Target, an archaeal winged helix-turn-helix transcriptional regulator (possibly a single domain of it): MKSHSVKRGENRDREILKYLAEQDWPVTTEMVAEKLGVSWNTAQTRLYKLMAEGKVRGRRVGRQNQWILSKNAKVDI

Starting binder, a 119-residue nanobody: EVQLVESGGGLVQPGGSLRLSCAASGFTLGDYLLSWVRQAPGKGLEWVSYIDDGDGTANYADSVKGRFTISRDNSKNTLYLQMNSLRAEDTASYYCARYEMGDWIEVVWGQGTLVTVSS

Predicted structure:
């Protein structure tokens, strides 16, 4: 387990973005939760936050949401 | 027609309070996941708070916890953000955002309301 010097939420967001960048395929909320060692609800909250910030996109596949990095993200202005 | 209209922004001194409203029309607000998102001048979008479509569970960015409260009034079809203990860094345009569940989840934005926190 790594010790981090940033706020816990910002550290989790960075880990999500890194994880998605390493994947060739969209990942589910459950996969993000497992990768980060957090609850499903925590992962979902961070993913919706990142989507609102333009950093990820989500889609529904069956009963699950799948997530990818946003290629067209507008993160400033 | 689906619309989100924010109001309640203005100029306020540090330590002050402000209540933002987001009036929804063309849909039932309680059926959707909703966020407040802000953008400071020259900066990127910063998520502030989230309320779920089920039991109304709220979540907050660390920067606003304990100072801001998200709520909704389904009888008025309106989302609120109560902002207390305001600081200069809270200066931003505040947007109401609805998550639309299609093939791709889309964010539907209001027009924004400006909050300026300055002495």
């Amino acid at each position: 387990m790594k010790s981090h010097s940033v706020k816990r939420g910002e550290n989790r967001d960075r880990e999500i973005l890194k994880y998605l960048a390493e994947q060739d395929w969209p990942v589910t909320t459950e996969m993000v939760a497992e990768k980060l060692g957090v609850s499903w609800n925590t992962a979902q909250t961070r993913l919706y936050k990142l989507m609102a910030e333009g950093k990820v996109r989500g889609r529904r596949v069956g009963r699950q949401n799948q997530w990818i990095l946003s290629k067209n993200a507008k993160v400033d202005i | 027609e689906v619309q989100l209209v924010e109001s309640g922004g203005g100029l306020v001194q540090p330590g002050g309070s402000l209540r933002l409203s987001c009036a929804a029309s063309g849909f039932t607000l309680g059926d959707y996941l909703l966020s407040w998102v802000r953008q400071a001048p020259g900066k990127g979008l910063e998520w502030v708070s989230y309320i779920d479509d089920g039991d109304g569970t709220a979540n907050y960015a660390d920067s606003v916890k304990g100072r801001f409260t998200i709520s909704r009034d389904n009888s008025k079809n309106t989302l609120y953000l109560q902002m207390n203990s305001l600081r200069a860094e809270d200066t931003a345009s505040y947007y109401c955002a609805r998550y639309e569940m299609g093939d791709w989840i889309e964010v539907v934005w209001g027009q924004g309301t400006l909050v300026t926190v300055s002495s």

The site spanned a target helix carrying Thr45, Tyr48, Lys49, Met51 and Glu53, and strands carrying Arg57 to Arg60 and Ile68. The binder met the helix with Leu33, Trp47, Tyr50, Asn59, Tyr99 and Met101, while Asp103, Trp104 and Ile105 in its CDR3 loop lay along the strands. Numbering ran sequentially along each chain, without an antibody scheme. All structures and effects on binding were computed rather than measured.

Design 1. For the variant with p.Leu34Glu, p.Tyr99Asn and p.Trp104Phe, predicted binding was far worse than for the starting baseline. Binder Tyr99 had rested on target Tyr48 and Met51, and binder Trp104 on the strands, while Leu34 in CDR1 had no stable contact. No reliable pose emerged, and the three effects could not be separated.

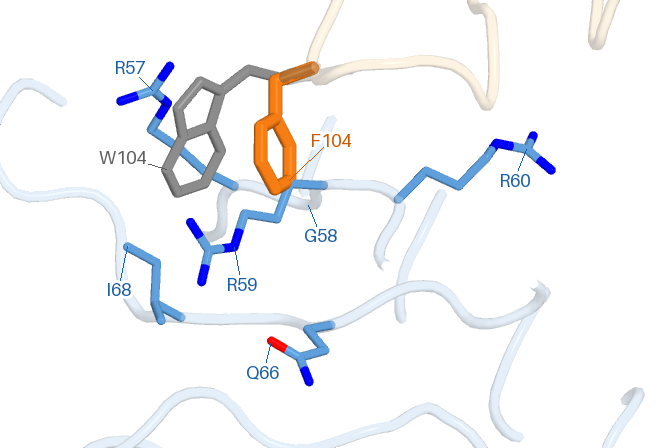
Overlay of p.Trp104Phe near target Arg57, Arg59 and Ile68, with the old side chain gray, the new one orange and target residues blue. In every panel, a dashed line is a polar contact in that particular model; some don't hold up in repeat predictions, and the text doesn't count them.

Design 2. The variant with p.Trp104Phe, p.Ile105Ser and p.Glu106Pro was predicted to bind far better and became the baseline. In a shifted pose, binder Phe104 kept the tryptophan's partners, added target Pro26, Gln66 and Trp67, and hydrogen-bonded through its backbone to target Arg57 and Gly58. Binder Ser105 gave up the isoleucine's packing and its bond to target Gly58, while binder Pro106 settled against target Arg57.

Framework Val37 and Leu45 reached target Ala52 and Glu53, although binder Asp103 lost its backbone bond to target Arg60. The smaller ring and a proline-stiffened loop may have fitted the strands better, but the gain belonged to the three replacements together.

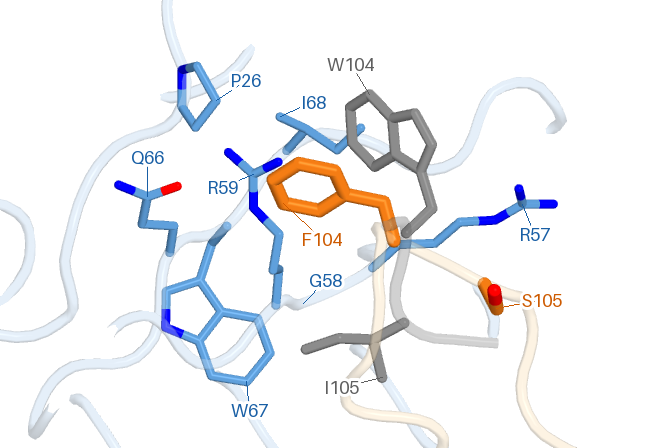
Overlay of p.Trp104Phe and p.Ile105Ser near target Pro26, Arg57, Gly58 and Trp67.

Design 3. When p.Met101Phe was introduced into the baseline, modelled binding was greatly weakened. Binder Met101 had lain among target Met51, Gly58, Arg59, Asn65 and Trp67, pairing its backbone with that of target Arg60. The variant could not be placed reliably, suggesting that a rigid ring did not fit where the flexible methionine had.

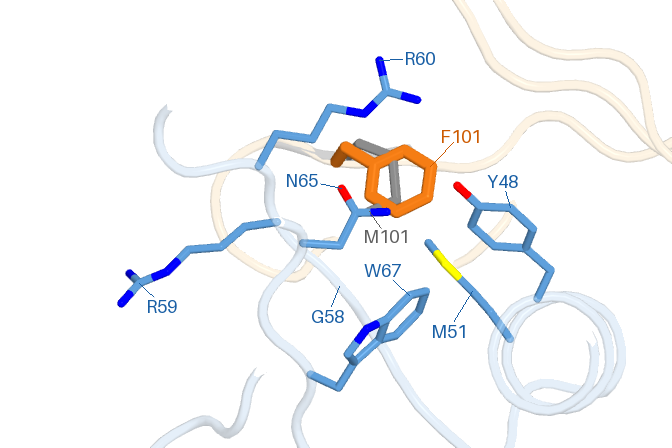
The p.Met101Phe replacement near target Met51, Arg60, Asn65 and Trp67.

Design 4. For the variant with p.Asp52Val, p.Asp55Ser and p.Tyr99Asn, the computed interface was far worse. Binder Tyr99 had contacted target Tyr48, Met51 and Ala52 and hydrogen-bonded to the Tyr48 backbone; asparagine kept only Met51. The salt bridge from binder Asp103 to target Arg59 also disappeared. Neither CDR2 aspartate had made a lasting contact, though their replacement could still have contributed.

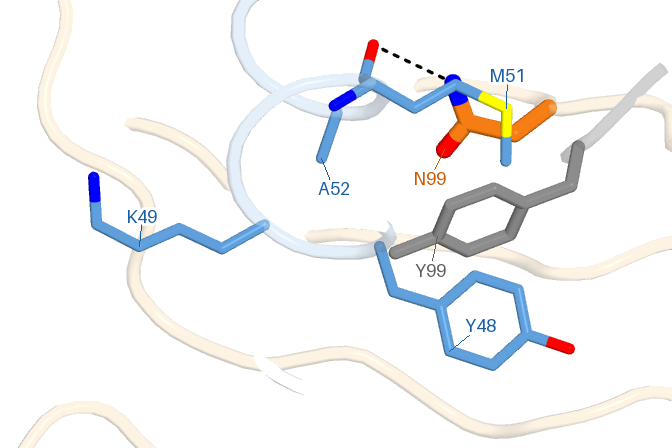
The p.Tyr99Asn replacement beside target Tyr48, Met51 and Ala52.

Design 5. The variant with p.Ser35Leu, p.Tyr99Val and p.Pro106Gln was predicted to bind worse. In the binder, Val99 held only target Met51, Gln106 let go of target Arg57, and Leu35 merely grazed the helix. The pose shifted, trading framework contacts with target Ala52 and Glu53 for contacts with Thr45 and Tyr48 that apparently did not compensate.

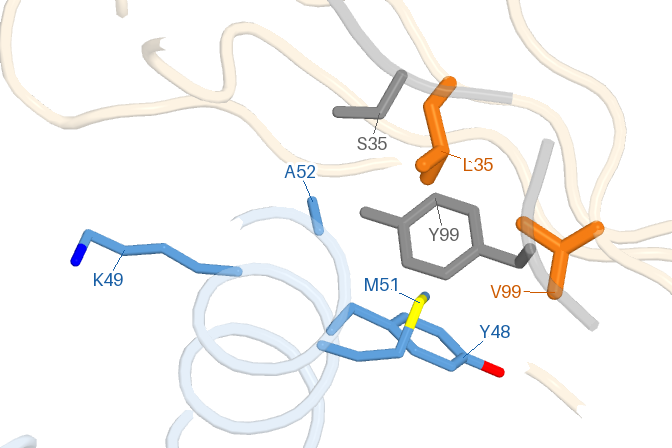
The p.Tyr99Val and p.Ser35Leu replacements beside target Tyr48, Met51 and Ala52.

Design 6. When p.Leu33Val, p.Tyr99Ile and p.Met101Tyr were introduced, predicted binding fell sharply. Two side chains that had leaned on target Tyr48 became smaller, and binder position 101 again received a ring. Either change could have spoiled the fit, but there was no dependable pose to inspect.

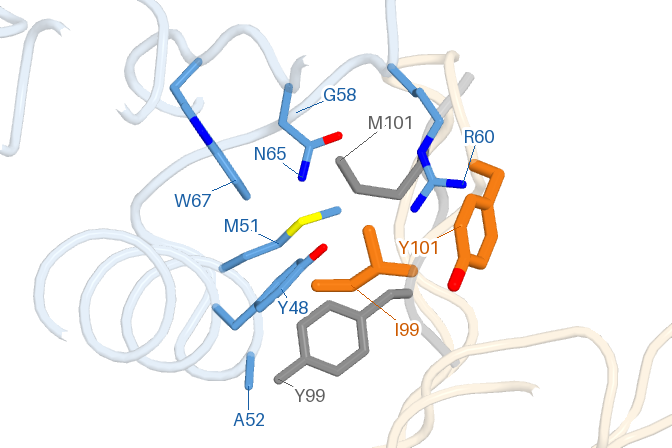
Overlay of p.Met101Tyr and p.Tyr99Ile near target Tyr48, Met51 and Trp67.

Design 7. For the p.Val107Pro variant, the modelled interface was far worse. Val107 in CDR3 had packed against target Met51, which proline only brushed. Lost hydrophobic contact and a constrained backbone may have outweighed a new contact between binder Asp62 and target Val6.

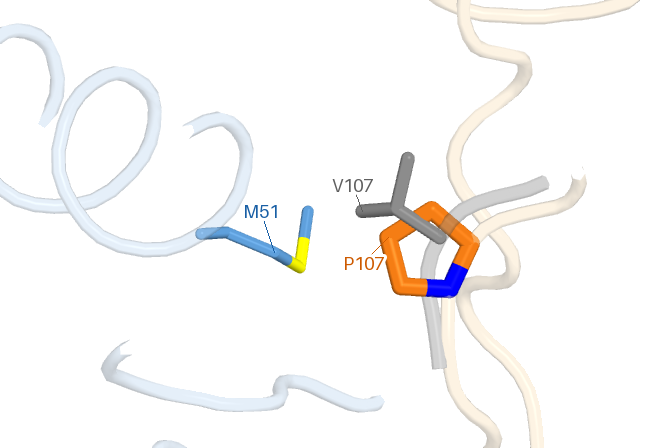
The p.Val107Pro replacement next to target Met51.

Design 8. The p.Asp52Val variant was predicted to bind far worse. Binder Asp52 had no consistent target partner and the variant gave no trustworthy pose, so contacts did not explain the loss. The aspartate may have helped shape CDR2.

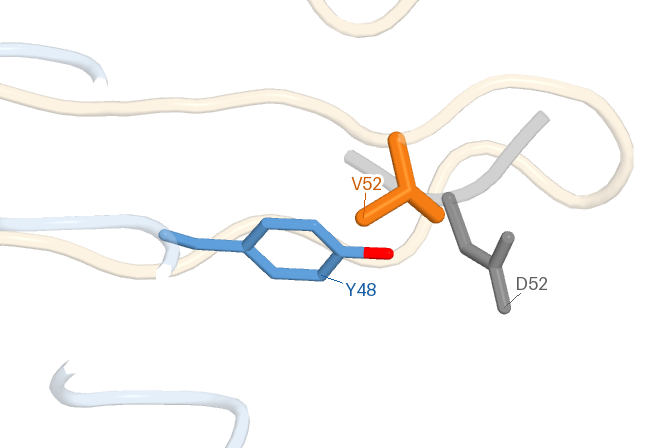
The p.Asp52Val replacement with target Tyr48.

Design 9. When p.Leu34Glu was introduced alone, computed binding was greatly weakened, with no reliable pose. Binder Leu34 had not engaged the target. This position usually faces the nanobody core, where a charge could have disturbed the fold.

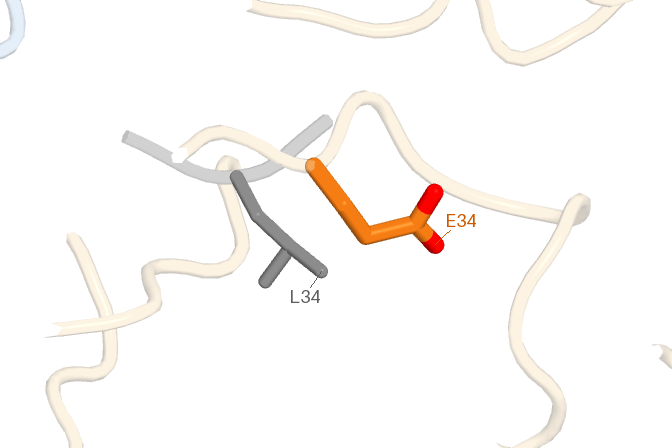
Close-up of p.Leu34Glu, with no target residue near enough to draw.

Design 10. For the p.Thr57Leu variant, predicted binding was far worse. Binder Thr57, in CDR2, had made no stable contact, and the variant's placement was uncertain. The contacts offered no explanation.

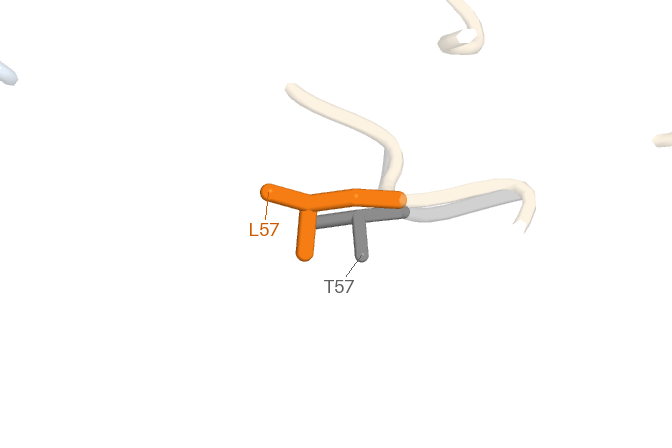
Overlay of p.Thr57Leu, with no target residue in range.

Design 11. The p.Tyr99Asn variant was predicted to bind worse. Binder Asn99 kept the hydrogen bond to the backbone of target Tyr48 and the contacts with Met51 and Ala52, but no longer packed against Tyr48. This suggested that the ring itself mattered, since binder Asp62 and Trp109 gained contacts without making up the difference.

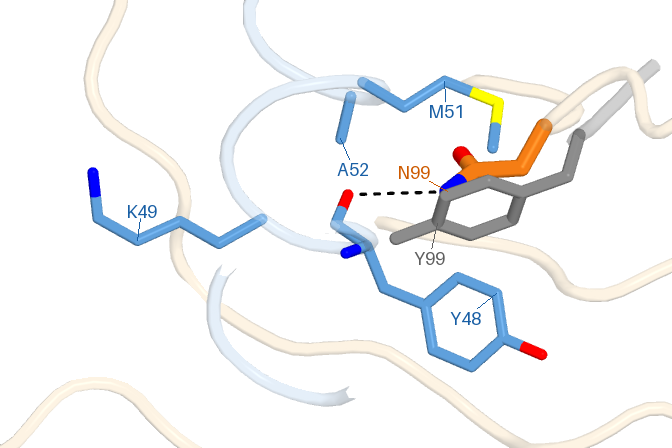
The p.Tyr99Asn replacement with target Tyr48, Lys49, Met51 and Ala52.

Design 12. When p.Leu33Phe, p.Asn59Ser and p.Phe104Met were introduced, modelled binding dropped steeply, leaving no credible pose. Binder Leu33 had rested on target Tyr48, and binder Asn59 had skimmed target Thr45. Losing the ring at binder position 104 was a plausible cause, though not an isolated one.

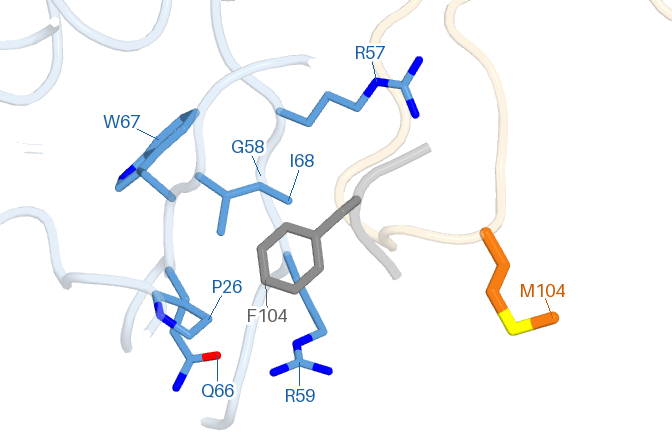
Overlay of p.Phe104Met near target Pro26, Arg57 and Ile68.

Design 13. For the p.Phe104Val variant, the predicted interface was far worse, with no dependable pose. A short, branched valine probably could not span the target surface from Pro26 across the strands as phenylalanine had.

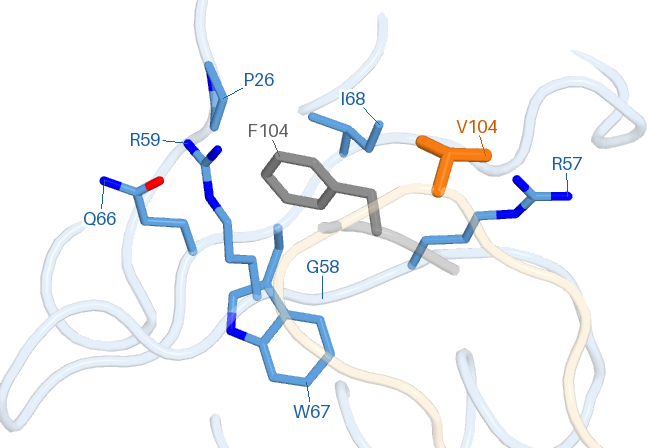
Overlay of p.Phe104Val near target Pro26, Gln66 and Ile68.

Design 14. The variant with p.Ser35Arg, p.Tyr50Ser and p.Phe104Tyr was expected to bind far worse and could not be placed with confidence. It put a bulky charge near target Ala52, removed a tyrosine that had bonded to target Thr45 and covered Tyr48, and added a hydroxyl to the closely surrounded ring at binder position 104. Any of these could have been responsible.

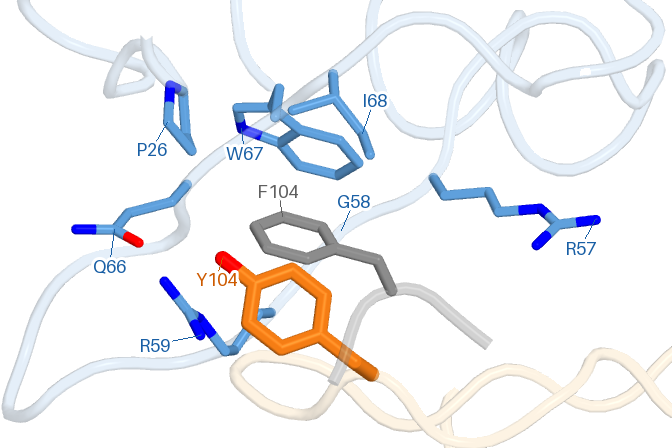
Overlay of p.Phe104Tyr near target Pro26, Arg59 and Trp67.

Design 15. When p.Gly102Asp was introduced, predicted binding improved, and the variant became the baseline. Gly102 in CDR3 had lightly touched target Gly58, and aspartate also brushed target Arg59. A negative charge may have suited this arginine-rich strand, although the new side chain formed no salt bridge.

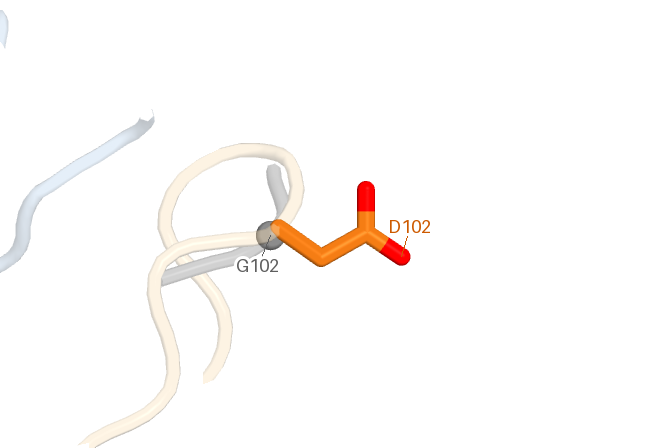
Close-up of p.Gly102Asp, with no target residue near enough to draw.

Design 16. For the p.Asp103Tyr variant, computed binding was far worse than for the new baseline. The salt bridge to target Arg59 was lost, and binder Tyr103 took up much of the surface that binder Phe104 had occupied, including its backbone bonds. Framework Val37 and Trp47 lost their packing against target Ala52. Despite a new salt bridge from binder Asp53 to target Arg60, the extra ring appeared to have pulled the loop out of register.

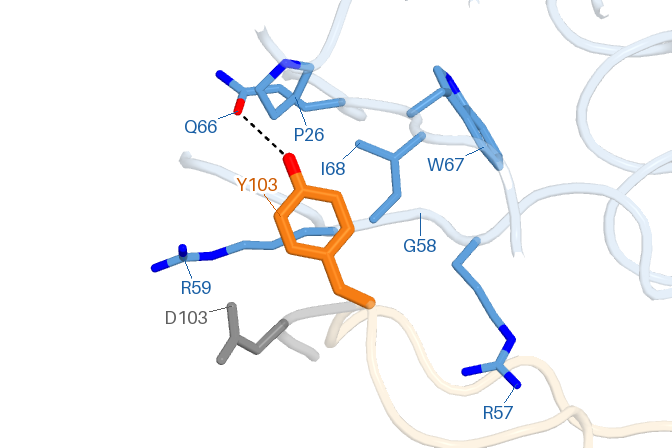
The p.Asp103Tyr replacement near target Pro26, Arg57, Arg59 and Ile68.

The best overall was design 15, which carried p.Gly102Asp, p.Trp104Phe, p.Ile105Ser and p.Glu106Pro. Its interface was modelled with confidence, and it was predicted to bind far better than the starting nanobody.

Final sequence: EVQLVESGGGLVQPGGSLRLSCAASGFTLGDYLLSWVRQAPGKGLEWVSYIDDGDGTANYADSVKGRFTISRDNSKNTLYLQMNSLRAEDTASYYCARYEMDDFSPVVWGQGTLVTVSS

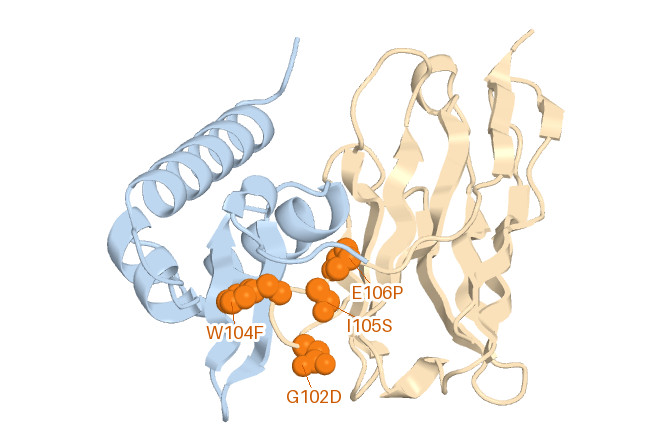
The whole final complex, with the target pale blue, the binder pale orange and the side chains that differ from the start as orange spheres.

The predictions favored a binder that held the target's strands and helix together. Along the strands, that meant phenylalanine at binder position 104 and flexible methionine at 101, their backbones paired with target Gly58 and Arg60, and aspartates at binder positions 102 and 103 near target Arg59. Binder Ser105 and Pro106 accompanied this arrangement, though neither was tested alone. On the helix, the predictions favored aromatic Tyr99 against target Tyr48 and hydrophobic Val107 against target Met51, with binder Leu33, Val37, Leu45, Trp47 and Tyr50 extending the contact.

They disfavored rings at binder positions 101 and 103, smaller side chains at 99, valine at 104 and proline at 107. They also favored keeping binder Leu34, Asp52 and Thr57, where single replacements were costly even though the original residues made no steady contact with the target.